Supplementary Note: Residue swaps in a two-helix minibinder against an RCK C-terminal domain-containing protein

Target, a bacterial RCK C-terminal domain-containing protein: MLDTDVTISQTNYILGLIEQAIPDRAFIHLLNLRHADLAIIEATISEESPVAHQTVGEVDLPVSCVIAAIARRADVIVPGPDTEILPFDEIIAVTHRTEEDELRRLLVPD
Starting minibinder, the first template: MSEAELRRRIRDILIEALEEVAEGFERRAREGGEPVDMAEVVREIREKMEKAAERIRRLVREAKAAS

Folding the sequences together gives this model.
Amino acid sequence: MLDTDVTISQTNYILGLIEQAIPDRAFIHLLNLRHADLAIIEATISEESPVAHQTVGEVDLPVSCVIAAIARRADVIVPGPDTEILPFDEIIAVTHRTEEDELRRLLVPD
Amino acid sequence: MSEAELRRRIRDILIEALEEVAEGFERRAREGGEPVDMAEVVREIREKMEKAAERIRRLVREAKAAS
Repeated sequence: MLDTDVTISQTNYILGLIEQAIPDRAFIHLLNLRHADLAIIEATISEESPVAHQTVGEVDLPVSCVIAAIARRADVIVPGPDTEILPFDEIIAVTHRTEEDELRRLLVPD
Repeated sequence: MSEAELRRRIRDILIEALEEVAEGFERRAREGGEPVDMAEVVREIREKMEKAAERIRRLVREAKAAS
């Protein structure tokens, strides 16, 4: 049976989502923009993270990094400088690719 | 809807929104050849994320009302 049935397409789609959502990866590339030289990343904050319990304004983000959103349980926060970062937050950020390693070291413990 | 399913849908809305604005930046960079202006990136992402957050809050309210 060629893929005239939706079932085969759904299976491939679901497998892609599972691979993207592997829970033990603390720093995940979501999207790489080759010509803009940007990356969109997701970082999961552990209890040991250097930024846990700091506000966004207290974290010395590299100049070409922005935190786009914080996913916290069933809520989403568009952060300001006073927004506190908590363990188990999923931070979605955009960064220039040259600053990506610095951002990773800032958000994820060694 | 389970909490895990709700989280996945929230993440999908955020990623879709980011992909839309990111494709715009990538196209302009590819076609224009100019370096990306990070101030513009920050502004456009914030605007898009605020709209996505409104959609997500609606989703969460509807999911709670259905339970």
All structures and effects described here are computed, read from modelled complexes and their predicted interfaces; none is measured.

1. The first mutant is E26L/I45L. On the template, E26 in helix 1 lies against target residues L33, R34 and H35 and hydrogen-bonds to the H35 side chain and to the backbone of R34, H35 and A36. I45 in helix 2 packs against target A68 and V94. The double mutant is predicted to bind much more weakly, and the template stands. The model gives no reliable placement for either new side chain. A likely reason is that leucine cannot replace the hydrogen bonds of E26, though the share due to I45L is unknown.

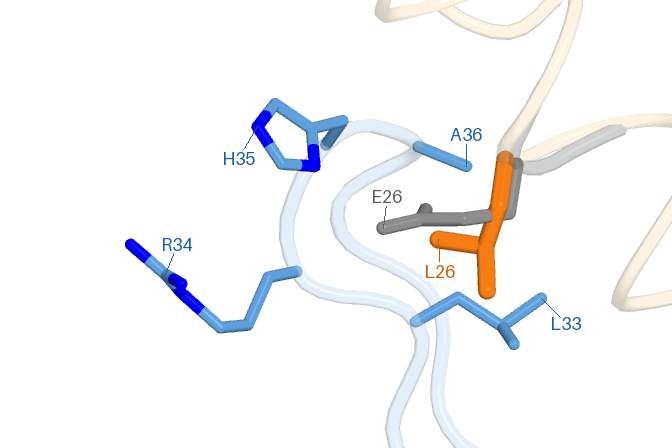
E26L, with the old side chain in gray, the new one in orange and target residues L33, R34, H35 and A36 in blue. Here and below, any dashes link polar atoms that lie close in one sampled model; the text goes by what most predictions agree on, which may be fewer bonds.

2. R11E/V60L changes one residue in each helix. R11 forms a salt bridge with target E42, while V60 makes only slight contact with target A74. Predicted affinity decreases, so neither swap is kept. The new contacts cannot be read with confidence, but R11E probably places a negative charge near the negative E42, trading attraction for repulsion. V60L is not tested apart from it.

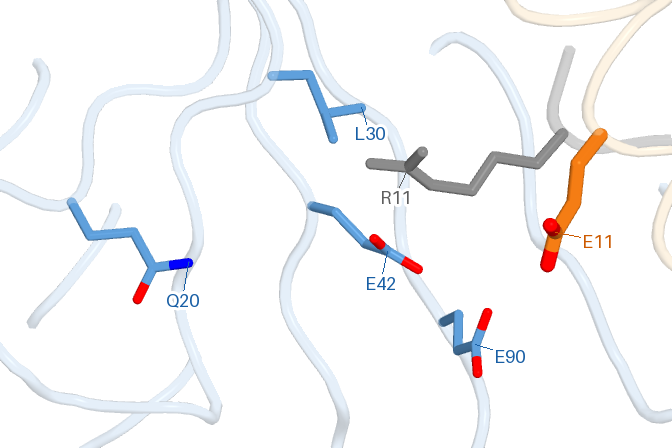
R11E, shown with target residues Q20, L30, E42 and E90.

3. F25H/A29Q alters the later part of helix 1. F25 grazes target A36, and the small A29 packs against target H35 and A36. This mutant is predicted to bind more weakly, and the template is unchanged. No dependable pose shows where H25 and Q29 settle. One plausible reason is size: glutamine is much bulkier than the alanine that fits against H35 and A36. The two effects remain unseparated.

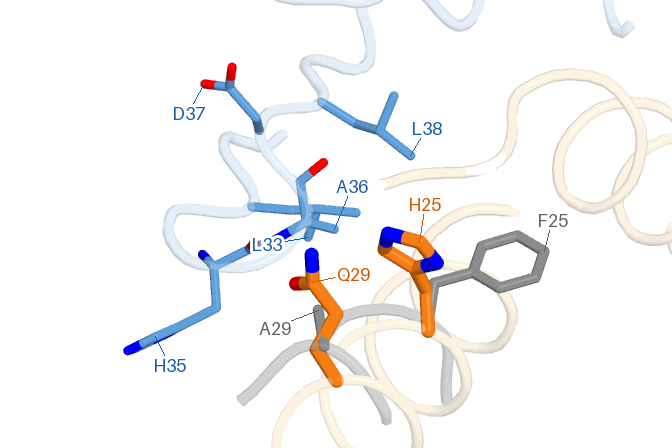
F25H and A29Q, shown with target residues L33, H35, A36, D37 and L38.

4. L6I is a single swap near the start of helix 1, where L6 has a marginal contact with target A74. The mutant is predicted to bind more tightly, and I6 enters the template. Its own contact with A74 stays marginal. Elsewhere, binder I10 now also packs on target D75, while binder R46 loses its contact with target V78. These small shifts do not clearly explain the gain.

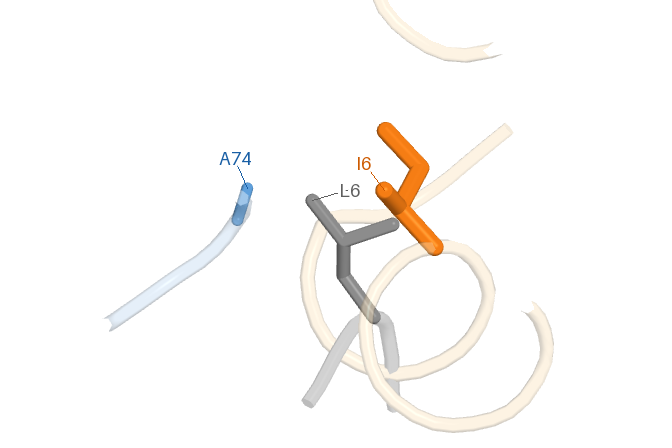
L6I, shown with target residue A74.

5. E50H is also tested alone. E50, in helix 2, packs against target V78. The swap is predicted to be harmless, with affinity essentially unchanged, and E50 stays in the template. H50 rests on the same valine, which suggests that either side chain can cover V78 about equally well.

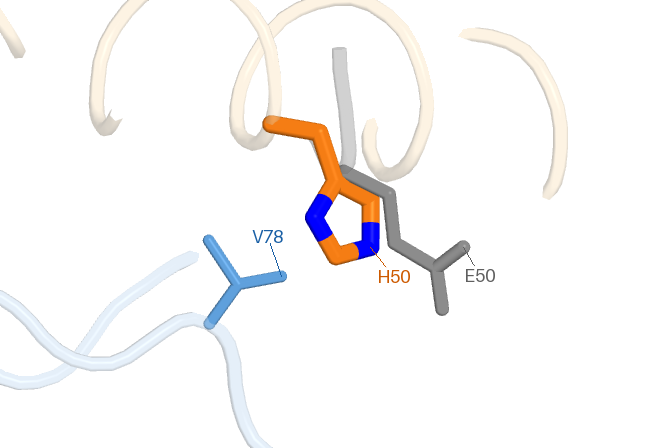
E50H, shown with target residue V78.

6. M38H/E50V changes two helix 2 residues. M38 packs on target S64, and E50 again covers target V78. The pair is predicted to be very harmful and is dropped. H38 does reach target L38 and S64, including a hydrogen bond to the S64 backbone, but V50 only grazes V78. The binder also shifts on the target: the salt bridge from binder E3 to target R73 disappears, as does the hydrogen bond from binder E26 to the A36 backbone. The loss probably reflects this wider disturbance, which cannot be assigned to either swap.

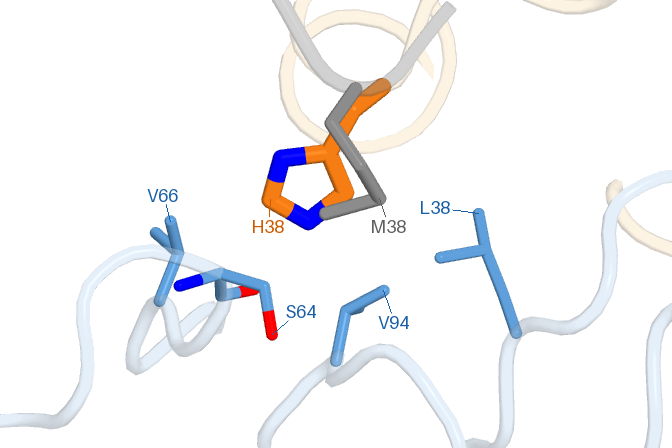
M38H, shown with target residues L38, S64, V66 and V94.

7. A22I/V42A enlarges one side chain and trims another. A22 in helix 1 packs on target L33, and V42 in helix 2 packs on target V66. Predicted affinity increases, and both swaps join the template. I22 now touches target I40 and V94 as well as L33, while A42 keeps its contact with V66. Nearby, binder L18 gains V94 but gives up I92, and binder M38 gains L38. The larger greasy surface of I22 is a reasonable explanation, though V42A may contribute.

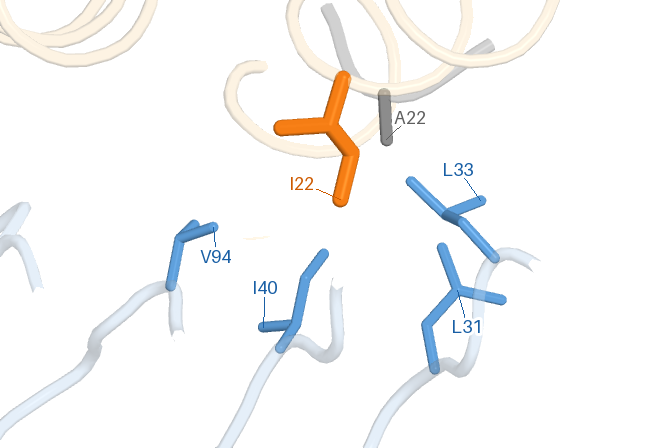
A22I, shown with target residues L31, L33, I40 and V94.

8. E23K/E26H returns to the polar stretch of helix 1. E23 lightly touches target L31 and L33. E26 packs on L33 and H35 and hydrogen-bonds to the H35 side chain and the backbone of R34, H35 and A36. The mutant is predicted to bind more weakly, so both glutamates remain. K23 packs on L33, and H26 packs on H35 and A36 without any of the former hydrogen bonds. Binder A29 also loses its contacts with H35 and A36, and binder L14 its contact with I92. Loss of the E26 hydrogen bonds is the likeliest cause, with K23 a possible contributor.

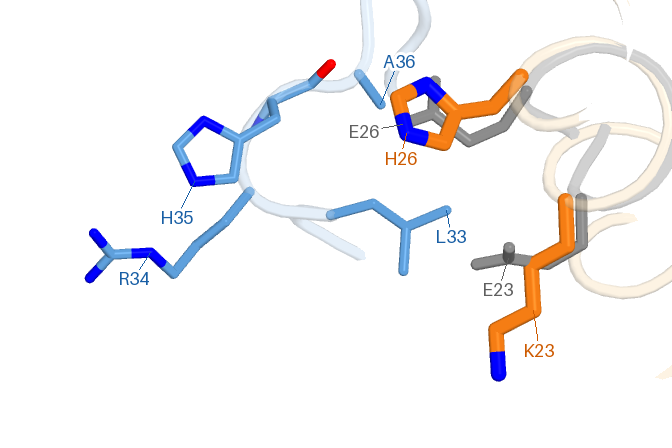
E23K and E26H, shown with target residues L33, R34, H35 and A36.

9. I10R/E19R introduces two arginines into helix 1. I10 packs on target A74 and D75, and E19 on target L31. The mutant is predicted to bind more tightly, and both arginines are carried forward. R10 now packs on target A71 and hydrogen-bonds to the backbone of R73 and D75, while R19 still covers L31. Binder E26 moves to A36 and the D37 backbone, and the salt bridge between binder E3 and target R73 is lost. The gain plausibly comes from the polar reach of R10, but E19R is not isolated.

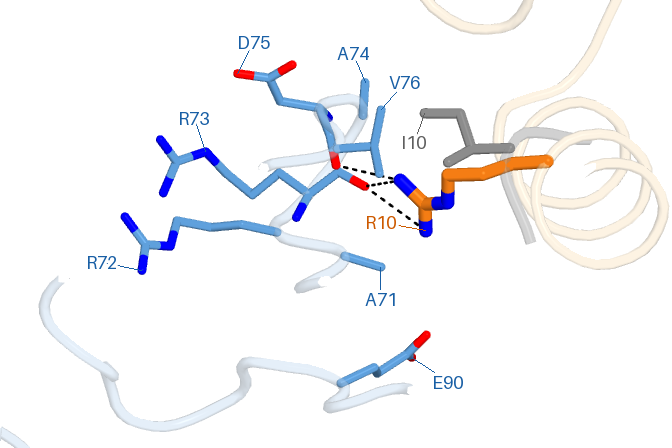
I10R, shown with target residues A71, R72, R73, A74, D75, V76 and E90.

10. E26P/A53L tests helix 1 and helix 2 together. E26 packs on target A36 and hydrogen-bonds to the backbone of D37 and L38, despite lying near the like charge of D37. A53 only skims target V76 and V78. The prediction is much weaker binding, and the template holds. P26 retains a slight touch on A36, whereas L53 packs on V76. Binder R57 also loses its salt bridge with target D75. Proline's side chain cannot form the hydrogen bonds that E26 makes, which probably accounts for part of the loss; A53L may add to it.

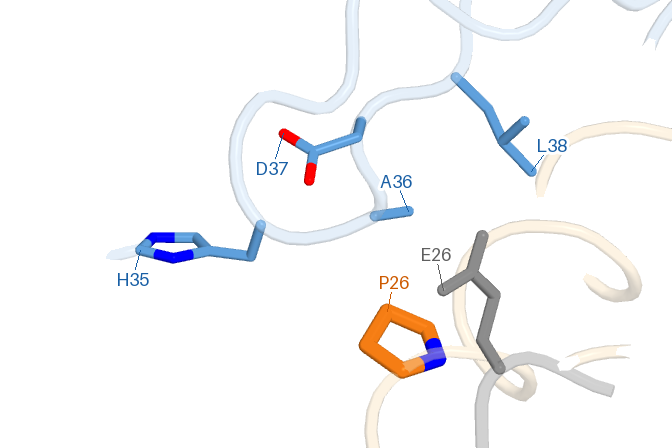
E26P, shown with target residues H35, A36, D37 and L38.

11. A42Y/R57N affects two helix 2 contacts. A42 packs on target V66. R57 pairs its charge with target D75 and hydrogen-bonds to the backbone of V76. Predicted affinity decreases sharply, and neither swap is retained. Y42 still packs on V66, but N57 only brushes target A74, D75 and V76. Asparagine is shorter and uncharged, so the lost salt bridge is a probable factor; the bulk of Y42 may be another.

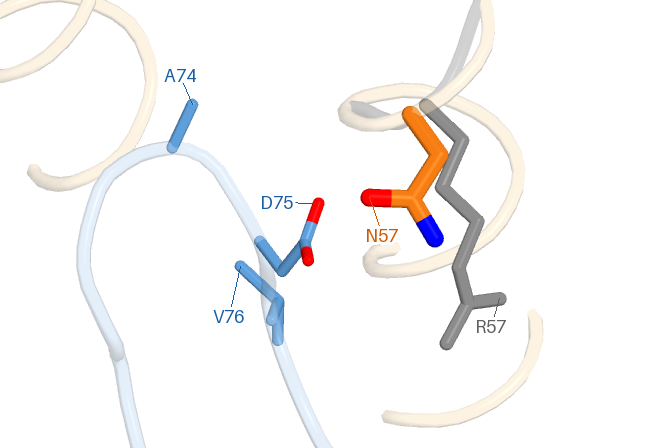
R57N, shown with target residues A74, D75 and V76.

12. L14F/E23D changes a buried-side residue and a peripheral one in helix 1. L14 packs on target V76, while E23 has a faint contact with target L33. The mutant is predicted to bind much more weakly, leaving the template as it was. F14 actually gains contacts, packing on target A69, V76 and I92, while D23 has no lasting one. Binder R10 loses its hydrogen bond to the D75 backbone, and binder E26 its bond to that of D37. Perhaps the larger aromatic ring displaces these neighbors, but the contacts alone do not prove it.

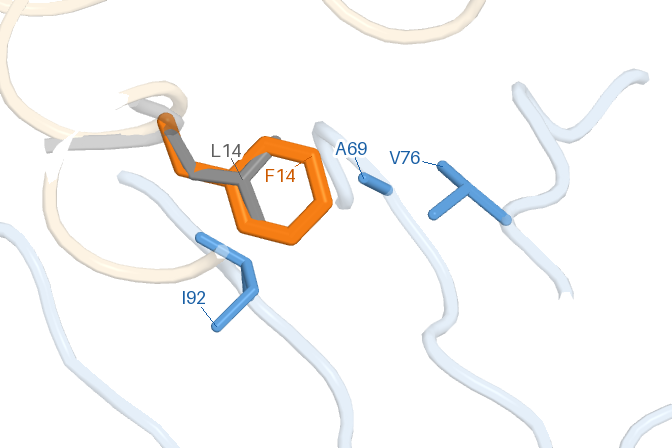
L14F, shown with target residues A69, V76 and I92.

13. V36I/E50H pairs a loop residue with one in helix 2. V36 lightly touches target L38, and E50 packs on target V78. This mutant is predicted to bind more tightly, and both swaps enter the template. I36 now packs firmly on L38, while H50 keeps the V78 contact. Since E50H alone is neutral on an earlier template, the extra greasy bulk of I36 is the likelier source of the gain, although the pair is not separated here.

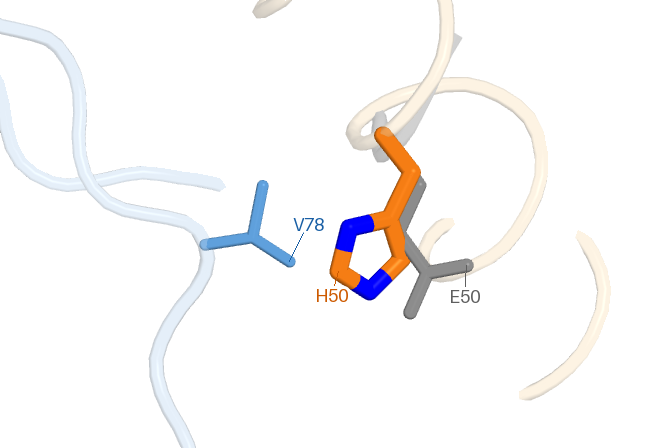
E50H, shown with target residue V78.

14. E23D/E54R examines two residues with little role at the interface. E23 just reaches target L33, and E54 in helix 2 has no lasting target contact. Together they are predicted to be harmless, and the template is kept. D23 still just reaches L33, and R54 remains free of the target. With so little contact before or after, a neutral result is unsurprising.

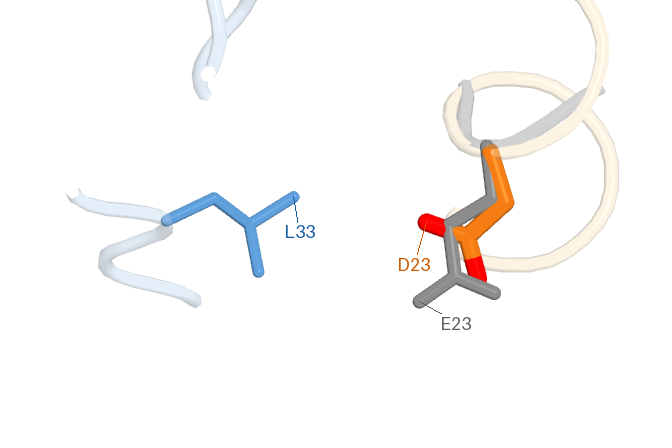
E23D, shown with target residue L33.

15. I15Q/H50R places a polar residue in helix 1 and a longer charged one in helix 2. I15 packs on target L30, and H50 on target V78. The mutant is predicted to be very harmful and goes no further. Q15 still packs on L30, but R50 scarcely meets V78. A polar glutamine is probably a poor partner for L30, and the weakened V78 contact may also matter.

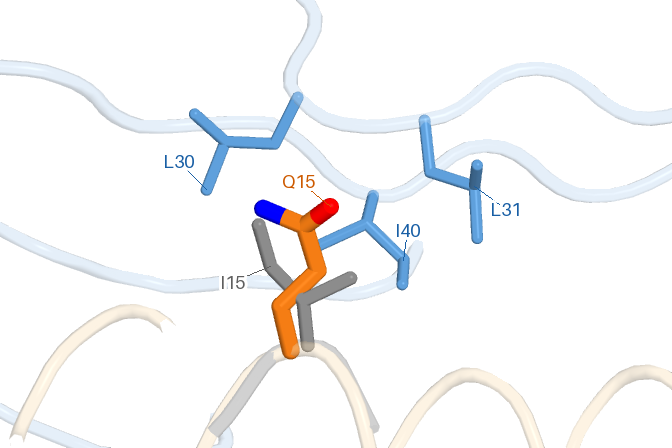
I15Q, shown with target residues L30, L31 and I40.

16. L14I/E23T revisits two helix 1 positions. L14 lies loosely against target A69, V76 and I92, and E23 skirts target L33. The pair is predicted to make little difference, so the template is not replaced. I14 packs on I92, and T23 keeps the faint L33 contact. Isoleucine and leucine are similar in size and greasiness, which fits the neutral result.

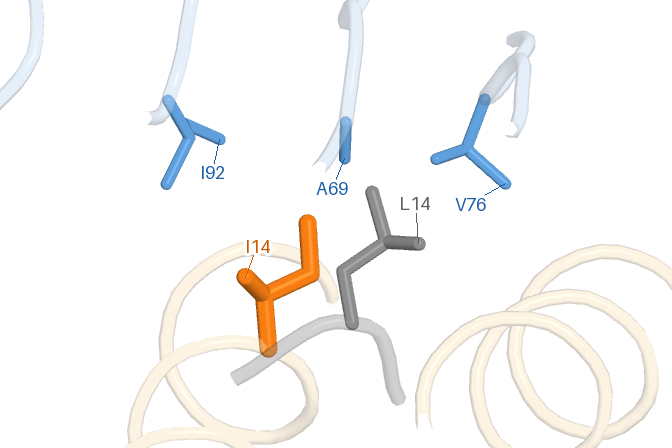
L14I, shown with target residues A69, V76 and I92.

The best design is therefore the template set by mutant 13. It carries L6I, A22I, V42A, I10R, E19R, V36I and E50H, and is predicted to bind much more tightly than the starting minibinder.

Final minibinder: MSEAEIRRRRRDILIEALREVIEGFERRAREGGEPIDMAEVAREIREKMHKAAERIRRLVREAKAAS

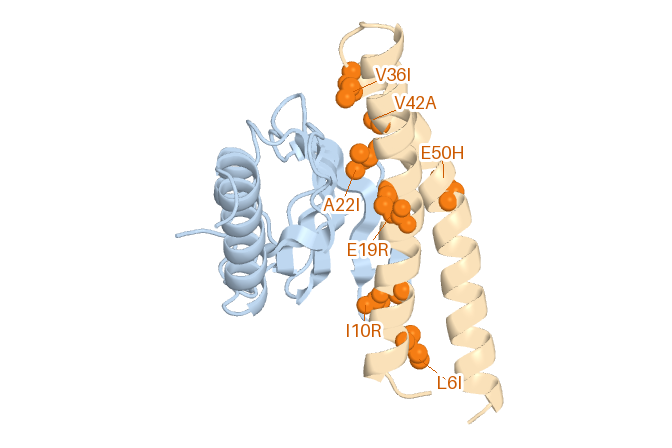
The whole final complex, with the target in pale blue, the binder in pale orange and the side chains that differ from the start as orange spheres.

What this target wants from a binder, as far as the predictions show, is a greasy center with well-placed polar contacts around it. In helix 1, binder I15, L18 and I22 cover target L30, L38, I40, A68 and V94. In helix 2, A42, I45, M49 and I56 cover V66, A68, V76, V78 and V94, while I36 in the loop and M38 meet L38. The predictions favor aliphatic side chains at 15, 22 and 36, and leucine or isoleucine at 14. Phenylalanine at 14 is best avoided: its partner swap, E23D, is harmless in a later pairing. Alanine serves well at 42, where tyrosine appears in a much weaker mutant.

The polar positions call for particular groups. R11 suits the acidic E42, and R57 suits D75. R10 reaches the backbone of R73 and D75 and, in the final model, also pairs with E90. E26 is best left as glutamate, since leucine, histidine and proline all appear in weaker mutants, though always with a second swap. Position 50 accepts glutamate or histidine over V78, whereas valine and arginine occur only in much weaker pairs. Positions 23 and 54 tolerate some change because they contribute little contact. Overall, the predictions advise against reversing a charge that faces an acidic target residue, removing the hydrogen bonds of E26, or placing polar groups against L30.